# Designing an antibody against a DUF302 protein

A glutamate projects from a strand of the target, a DUF302 domain-containing protein from Bacteroidota, offering its negative charge to an approaching binder. The same site includes other acidic side chains and a hydrophobic patch. Our binder is an antibody Fv, made of heavy and light variable domains.

Target sequence: MENDFLLPVTFQGKEREFPVRFLNYGYSSKLEVEIDGTKILFEPDEERNWRALISYEDLVANKNISRELLEAVAGVIEEITK

Starting Fv: VH: QVQLQESGPGLVAPSQSLSITCTVSGFLLKLAKINWVRQPPGKGLEWLGMIQVLGRTGYNSALKSRLSISKDNSKSQVFLKMNSLHTDDTARYYCARAVGNTKLYWGQGTTLTVSS VL: DIVLTQSPASLSASVGETVTITCRASGNAGNILAWYQQKQGKSPQLLVYYASNLADGVPSRFSGSGSGTQYSLKINSLQPEDFGSYYCQHSEIYSLTFGGGTKLEIK

This is the structural model for those sequences.
């Protein structure tokens, strides 16, 4: 897909790179971010703030994927999409 | 359709500087990681450097003192500058877009000859 | 930085043969390893990414394998269009490395 890219994110003093895909769902667009093999969807709100779409159960099950990491990823998405 | 097109001076004298422009289309440059790679005649591929999505750069350590990579997202252009040219810098120069893990999409390349 | 040592540097084979090209990394490449084919006068073309994933449109006679520091590209039932140069490649967030290349020639 021509819209795929690599997103650089600094978290806890370390910089990592995550594959991202654009997903189009008709009424809205989402970004699929791959973190350690797990694909996590991000969605903008009406104010263009981005949030991860992940259940509490999935967050608990993926101990390498913290809420704080997801917030850092969302922050970079917001920076590049303005 | 994704395209990368390199353009440069073709022929340059030793000790002068090289400036090559990579013009891209079919994707947003501001979302792209762009690499520069060269290939001397009859030889292998040599990575020169790259520019990340947010504008930070990385360079081949052997060439770092002579290289500068920059971009203009509004013009969809990436620039390679190399100072203090030698005849050994004669090569075909490519820009390449990085997508996903390890995928590169290449331009056609442009030939630079460094000769008196 | 990780250094990639590719072997052999050149290889002669007949149509129909199976060939294997190897790429050794100086440290764990974490399967961040791709293979490219380059025909004379052309830009490199992606064959394999993430060590073993075949790129779209690449014939199934190509396969990649390996992990850690040892990687291989295998070409089964060699065809006339497979002759050319092959390169392995590793990337990191601010660097990228190529193997020295393998020239595959018709016997």
């Amino acid at each position: 897909m021509e819209n795929d890219f690599l997103l650089p994110v600094t978290f806890q003093g370390k910089e990592r790179e995550f594959p991202v895909r654009f997903l189009n769902y008709g009424y809205s667009s989402k970004l699929e971010v791959e973190i350690d093999g797990t694909k996590i969807l991000f969605e903008p709100d009406e104010e263009r703030n981005w949030r991860a779409l992940i259940s509490y159960e999935d967050l608990v099950a993926n101990k390498n994927i913290s809420r704080e990491l997801l917030e850092a990823v969302a922050g970079v998405i917001e920076e590049i999409t303005k | 359709q994704v395209q990368l097109q390199e353009s440069g001076p073709g022929l340059v004298a030793p000790s002068q500087s090289l400036s090559i422009t990579c013009t891209v289309s079919g994707f947003l440059l501001k979302l792209a990681k762009i690499n520069w790679v060269r290939q001397p005649p009859g030889k292998g591929l040599e990575w020169l450097g790259m520019i990340q999505v947010l504008g930070r750069t990385g360079y081949n350590s052997a060439l770092k003192s002579r290289l500068s990579i920059s971009k203009d997202n509004s013009k969809s252009q990436v620039f390679l500058k190399m100072n203090s040219l030698h005849t050994d810098d004669t090569a075909r120069y490519y820009c390449a877009r990085a997508v996903g893990n390890t995928k590169l999409y290449w331009g056609q390349g442009t030939t630079l000859t460094v000769s008196s | 930085d990780i250094v990639l040592t590719q072997s052999p540097a050149s290889l002669s084979a007949s149509v129909g043969e199976t060939v294997t090209i190897t790429c050794r990394a100086s440290g764990n490449a974490g399967n961040i390893l791709a293979w490219y084919q380059q025909k004379q006068g052309k830009s490199p073309q992606l064959l394999v990414y993430y060590a073993s994933n075949l790129a779209d449109g690449v014939p199934s006679r190509f396969s990649g394998s390996g992990s850690g520091t040892q990687y291989s590209l295998k070409i089964n039932s060699l065809q006339p269009e497979d002759f050319g140069s092959y390169y392995c490649q590793h990337s990191e967030i601010y660097s990228l490395t190529f193997g020295g290349g393998t020239k595959l020639e018709i016997k």

Nothing here is measured in a laboratory: the structures are computed, and every effect is judged from a predicted interface. Heavy-chain residues carry the prefix H:, light-chain residues carry L:, and target residues have no prefix. Numbering is sequential along each chain and follows no antibody convention.

In the starting model, that glutamate, Glu17, forms a salt bridge with H:Lys33 and a hydrogen bond with H:Gln52. Its strand neighbor Glu15 meets H:Arg56 and L:Tyr94. H:Leu31 rests against Phe5, Phe22 and Ile80, while CDR-H3 reaches the target's N-terminal loop at Glu2 and Asp4. Each step mutates the running best and is compared with it.

## 1. H:Gly100 to Ser

This CDR-H3 mutation is predicted to be helpful. Glycine only grazes Leu6 on a target strand, and serine does the same, so the contacts do not explain the gain. Serine has less backbone freedom than glycine and may steady the loop. H:Ser100 enters the running best.

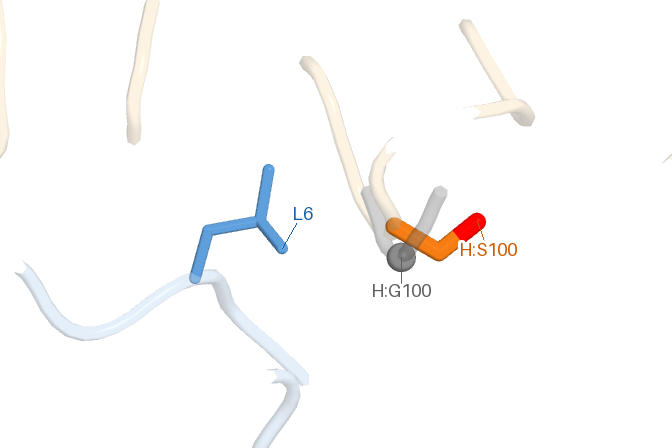
H:Gly100 to Ser beside Leu6, with the old side chain in gray, the new one in orange and the target in blue. In every panel, a dashed line is a polar contact in that particular model; the text counts only contacts that most of the models share.

## 2. H:Ala98 to Asn

Asparagine at this CDR-H3 position is predicted to be harmless. Alanine's faint contact with Leu6 becomes real packing, and H:Gln52 now lies against Pro8. The extra contact brings no overall advantage, perhaps because a polar amide is an indifferent partner for leucine. H:Ala98 stays.

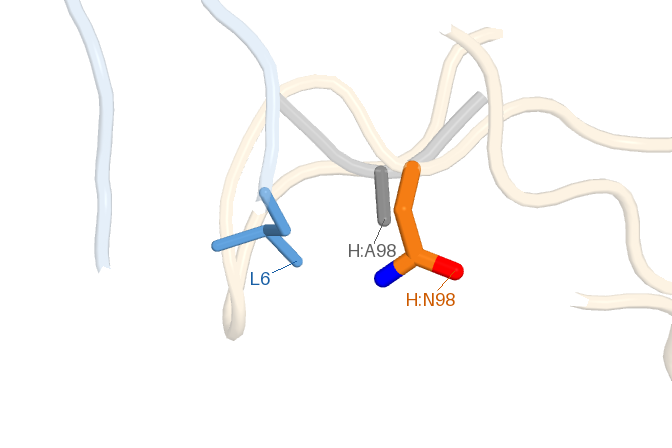
H:Ala98 to Asn, shown with the target's Leu6.

## 3. H:Val99 to Asn

The prediction for this CDR-H3 mutation is that it is helpful. Valine brushes Asp4, Phe5 and Leu6, whereas asparagine brushes only Asp4 and Leu6. The clearer change is next door, where H:Ser100 now packs against Asp4, Phe5 and Pro19.

A plausible reading is that a compact polar residue, free of valine's branching near the backbone, lets the loop settle closer to the target. A mutation can thus act through its neighbor. H:Asn99 is carried forward.

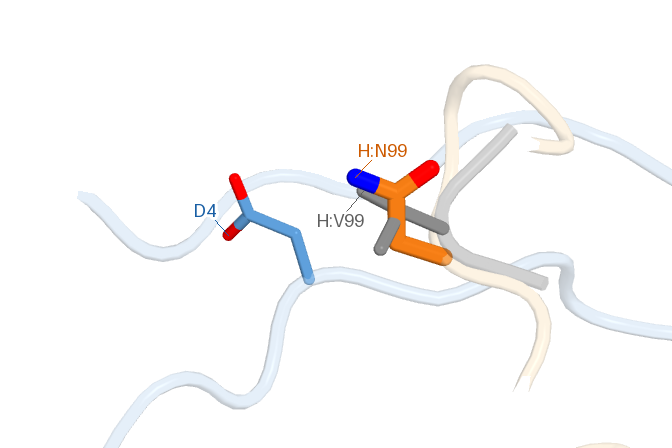
H:Val99 to Asn, shown with the target's Asp4.

## 4. L:Glu92 to Asp

Shortening this CDR-L3 acid is predicted to be harmless. Both side chains sit at the very edge of contact with Glu17, and both put a negative charge near it. H:Leu54 picks up packing against Ile80, without any net benefit. The running best keeps L:Glu92.

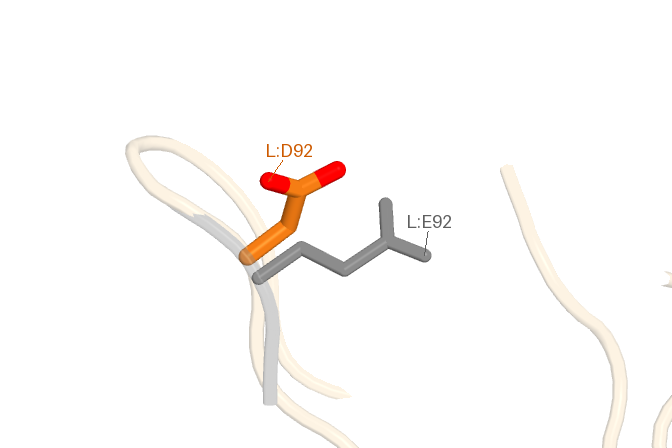
L:Glu92 to Asp, with no target residue close enough to be drawn.

## 5. H:Asn99 to Trp

Tryptophan at this CDR-H3 position is predicted to be harmful. It packs against Glu2 in place of asparagine's light contacts with Asp4 and Leu6, and H:Ser100 loses its packing on Phe5. The bulky ring probably disturbs the seating of the loop. With both valine and tryptophan faring worse than asparagine, the position appears to prefer a compact polar side chain. H:Asn99 remains.

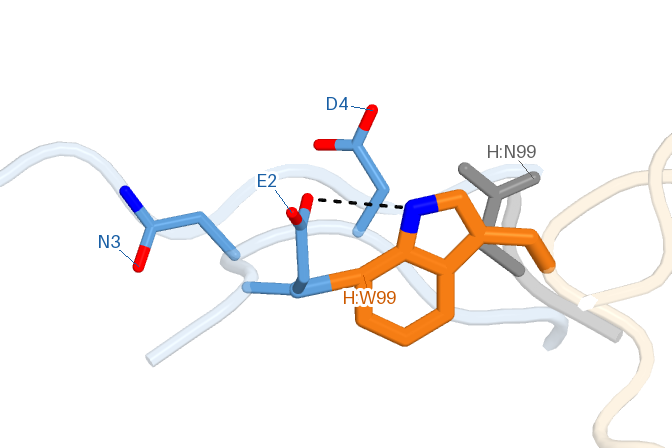
H:Asn99 to Trp, shown with the target's Glu2, Asn3 and Asp4.

## 6. L:Ala55 to Glu

A new charge here in CDR-L2 is predicted to be harmless. Neither alanine nor glutamate holds a lasting contact with the target, so the added acid is probably too remote to be repelled by the acidic site. The mutation is not kept.

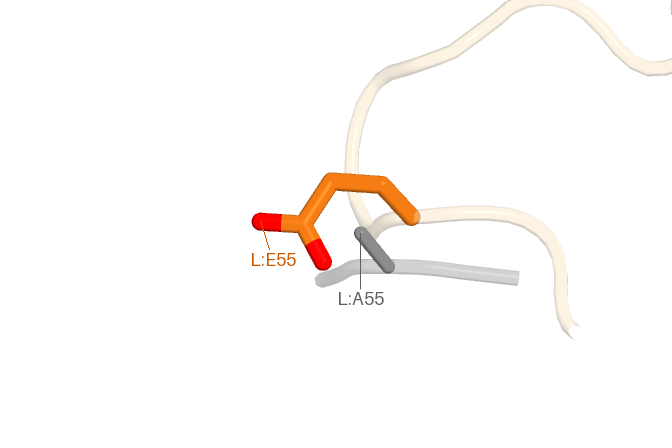
L:Ala55 to Glu, with no target residue near enough to appear.

## 7. H:Tyr105 to Gly

Removing this side chain at the end of CDR-H3 is predicted to be harmless. Tyrosine hydrogen-bonds to Glu2, while glycine makes no stable contact. A bond to an acid near the chain terminus may be worth little, since water can serve as a partner instead. H:Tyr105 is retained.

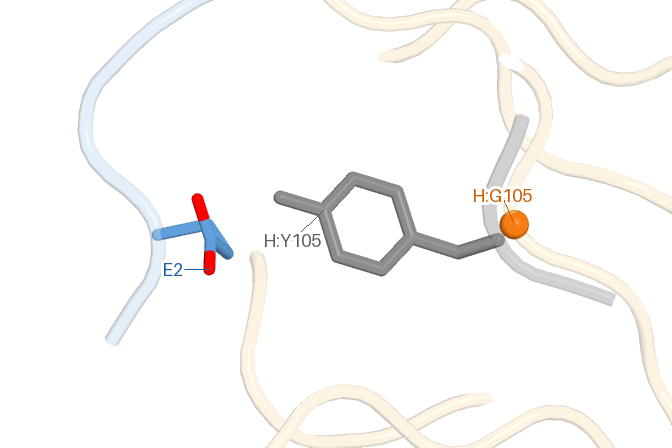
H:Tyr105 to Gly, shown with the target's Glu2.

## 8. H:Lys33 to Asn and L:Ile93 to Lys

Together, these mutations in CDR-H1 and CDR-L3 are predicted to be severely harmful. H:Lys33 gives up its salt bridge with Glu17, and the asparagine hydrogen-bonds to the backbone of Leu6 instead. L:Ile93 lies along Glu15, Arg16 and Glu17. Its lysine replacement still packs on the glutamates and bonds to the Glu15 backbone, but forms no salt bridge.

The effects spread. H:Val53 gains contact with Phe5 and Ile80, and H:Leu54 with Val76, while H:Val2 leaves Glu2 and H:Lys30 loses its bond to the Ile80 backbone. This suggests that the Fv shifts on the target. The lost salt bridge is a reasonable suspect, but neither mutation is tested alone, so the blame cannot be divided. Both are discarded.

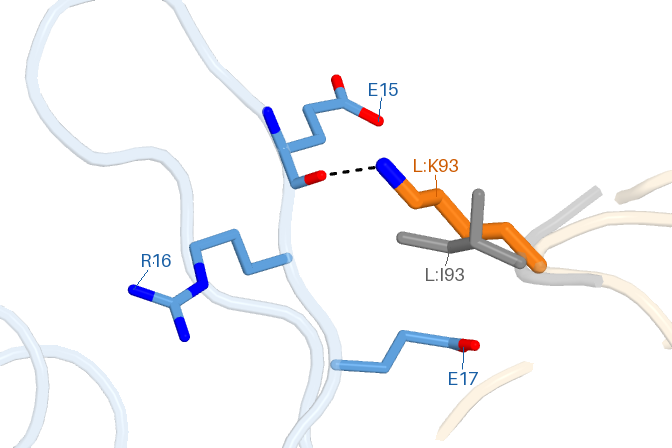
L:Ile93 to Lys, shown with the target's Glu15, Arg16 and Glu17.

## 9. H:Thr102 to Arg and L:Gly30 to Asp

This pair, in CDR-H3 and CDR-L1, is predicted to be helpful. Threonine only skims Leu6, whereas arginine packs against it and forms a salt bridge with Glu17. Arginine suits such a spot because its hydrocarbon stem can cover a leucine while its charged tip reaches an acid. L:30 has no steady target contact as either glycine or aspartate. Elsewhere, H:Leu54 gains packing on Ile80 and L:Ile93 loses it on Arg16.

The contacts point toward the arginine, although a joint change cannot establish which mutation earns the gain. Both join the running best.

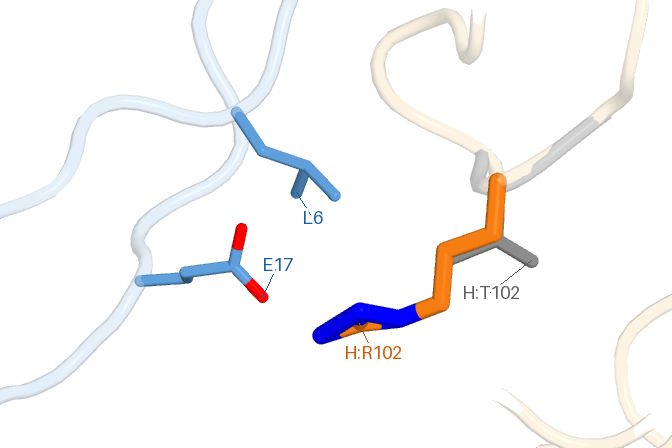
H:Thr102 to Arg, shown with the target's Leu6 and Glu17.

## 10. H:Leu31 to Pro

Proline in this part of CDR-H1 is predicted to be harmless. Leucine packs against Asn3, Phe5, Phe22 and Ile80, and proline keeps only Phe5. The contacts do not explain why so much packing can be spared, though proline's rigidity might compensate. H:Leu31 stays in place.

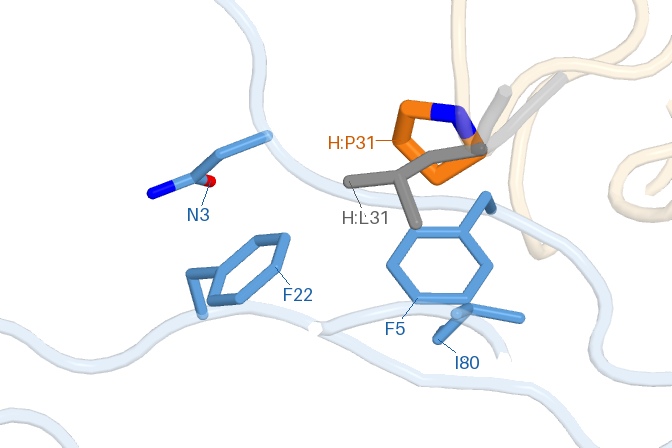
H:Leu31 to Pro, shown with the target's Asn3, Phe5, Phe22 and Ile80.

## 11. H:Asn101 to His

Harmless is the prediction for this CDR-H3 exchange. Although its neighbors on both sides engage the target, neither asparagine nor histidine does so consistently. Belonging to a binding loop does not by itself make a residue part of the interface. The running best is unchanged.

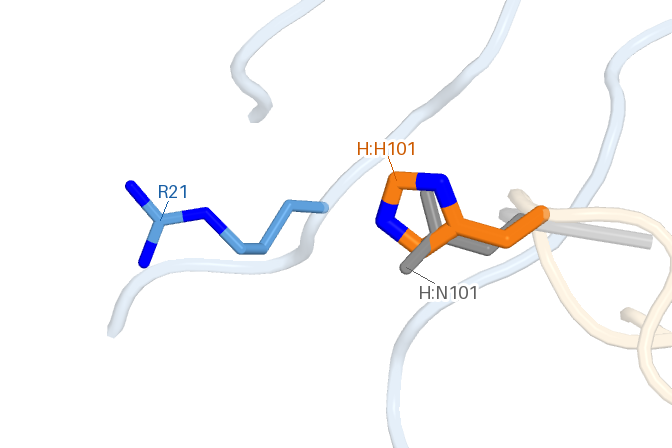
H:Asn101 to His, shown with the target's Arg21.

## 12. L:Ala29 to Ile

A larger hydrophobic residue here in CDR-L1 is predicted to be harmless. Like alanine, isoleucine finds no regular partner on the target, so its extra surface presumably adds nothing to the interface. L:Ala29 is kept.

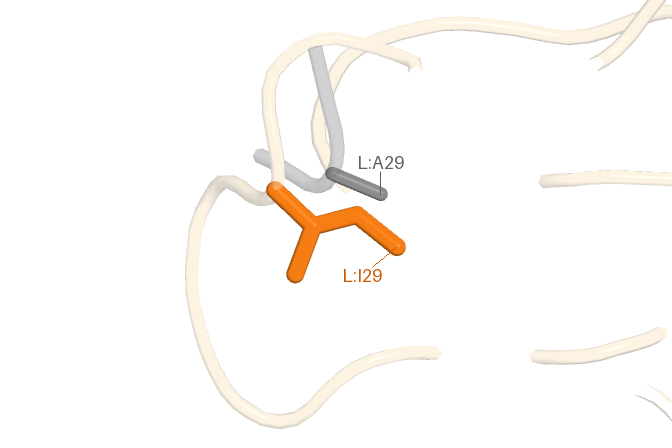
L:Ala29 to Ile, with no target residue within drawing range.

## 13. H:Arg56 to Lys

Trading one basic residue for another in CDR-H2 is predicted to be harmless. Lysine preserves the salt bridge that arginine makes with Glu15. Either positive group appears adequate, though this swap does not test whether the charge itself is needed. H:Arg56 remains.

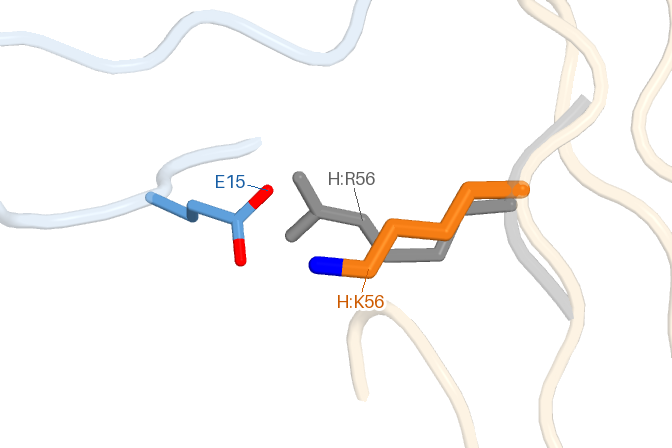
H:Arg56 to Lys, shown with the target's Glu15.

## 14. L:Glu92 to Asp

Repeated on a running best that now carries H:Arg102 and L:Asp30, this CDR-L3 mutation is again predicted to be harmless. Glutamate and aspartate both make only marginal contact with Glu17, so the length of the acid still seems unimportant. It is not adopted.

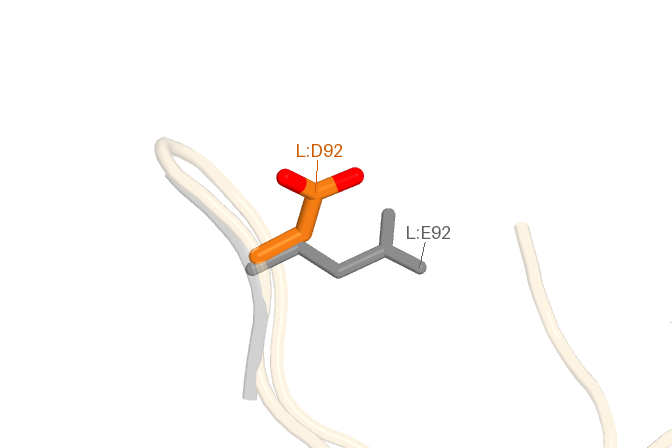
L:Glu92 to Asp, again with no target residue close enough to be drawn.

## 15. H:Tyr105 to Arg

This CDR-H3 substitution is predicted to be harmless. The hydrogen bond from tyrosine to Glu2 disappears, and arginine, despite its complementary charge, forms no lasting contact. As with glycine in step 7, the bond appears dispensable. A positive charge near an acid is no guarantee of a salt bridge. H:Tyr105 stays.

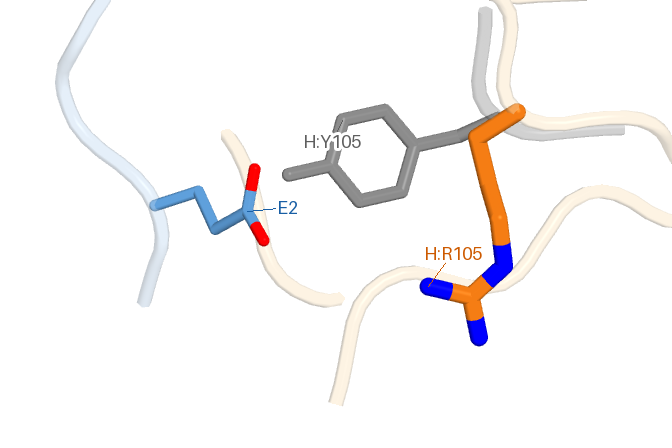
H:Tyr105 to Arg, shown with the target's Glu2.

## 16. H:Leu31 to Pro and L:Ala55 to Glu

Combined, these CDR-H1 and CDR-L2 mutations are predicted to be harmless, as each is separately. Proline again keeps Phe5 while giving up Asn3, Phe22 and Ile80, and L:55 stays out of steady contact. H:Lys30 and H:Val53 now pack against Ile80, and H:Lys30 bonds to the backbone of Lys82. These neighbors may make up for the missing leucine. Neither mutation is carried forward.

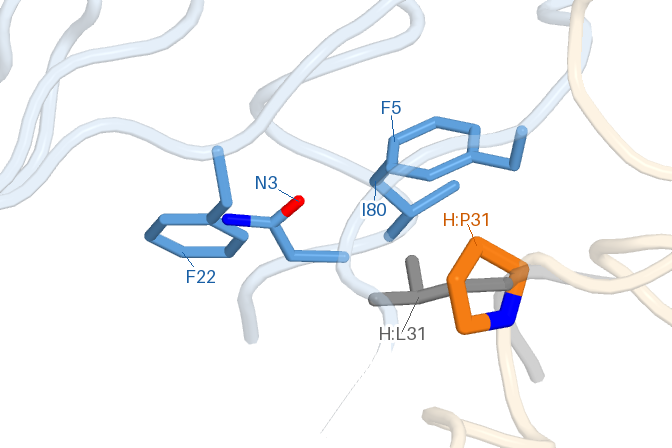
H:Leu31 to Pro in the paired mutant, shown with the target's Asn3, Phe5, Phe22 and Ile80.

## The best design and what the target wants

The overall best comes from step 9 and carries H:Val99 to Asn, H:Gly100 to Ser, H:Thr102 to Arg and L:Gly30 to Asp. It is predicted to be far better than the starting Fv, and its interface is modelled with confidence.

Final Fv: VH: QVQLQESGPGLVAPSQSLSITCTVSGFLLKLAKINWVRQPPGKGLEWLGMIQVLGRTGYNSALKSRLSISKDNSKSQVFLKMNSLHTDDTARYYCARANSNRKLYWGQGTTLTVSS VL: DIVLTQSPASLSASVGETVTITCRASGNADNILAWYQQKQGKSPQLLVYYASNLADGVPSRFSGSGSGTQYSLKINSLQPEDFGSYYCQHSEIYSLTFGGGTKLEIK

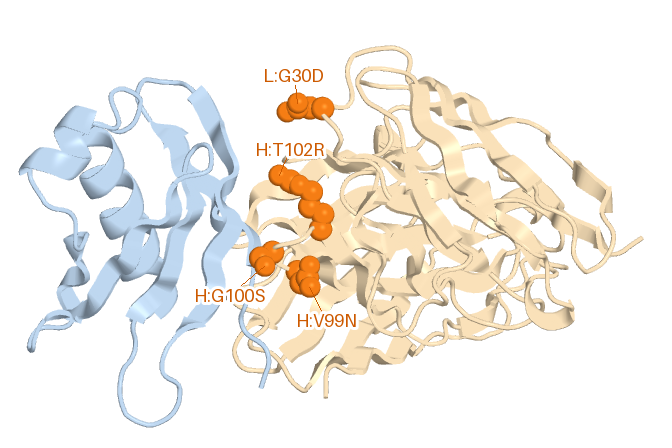
The whole final complex, with the target in pale blue, the binder in pale orange and the side chains that differ from the start as orange spheres.

The predictions favor positive charges that reach the target's acidic strand. Glu17 takes salt bridges from H:Lys33 and H:Arg102 and a hydrogen bond from H:Gln52. Glu15 accepts arginine or lysine at H:56, along with a hydrogen bond from L:Tyr94, while L:Ile93 packs along both glutamates.

At the target's N-terminus, the predictions favor compact polar residues at H:99 and H:100. In the final model, H:Ser100 hydrogen-bonds to Asp4 and packs against Phe5 and Pro19. H:Arg97, which is never varied, forms salt bridges with Glu2 and Asp4.

The hydrophobic surface is covered by nonpolar side chains: H:Leu31 on Phe5, Phe22 and Ile80, H:Val53 on Pro8, and H:Leu54 on Ile80. Proline is tolerated at H:31, and the substitutions tried at H:98, H:101, H:105, L:29, L:55 and L:92 make little predicted difference.

What the predictions advise against is a bulky ring at H:99, and the joint replacement of H:Lys33 by asparagine and L:Ile93 by lysine. They favor a closely seated CDR-H3 and basic side chains placed where they can pair with the target's acids.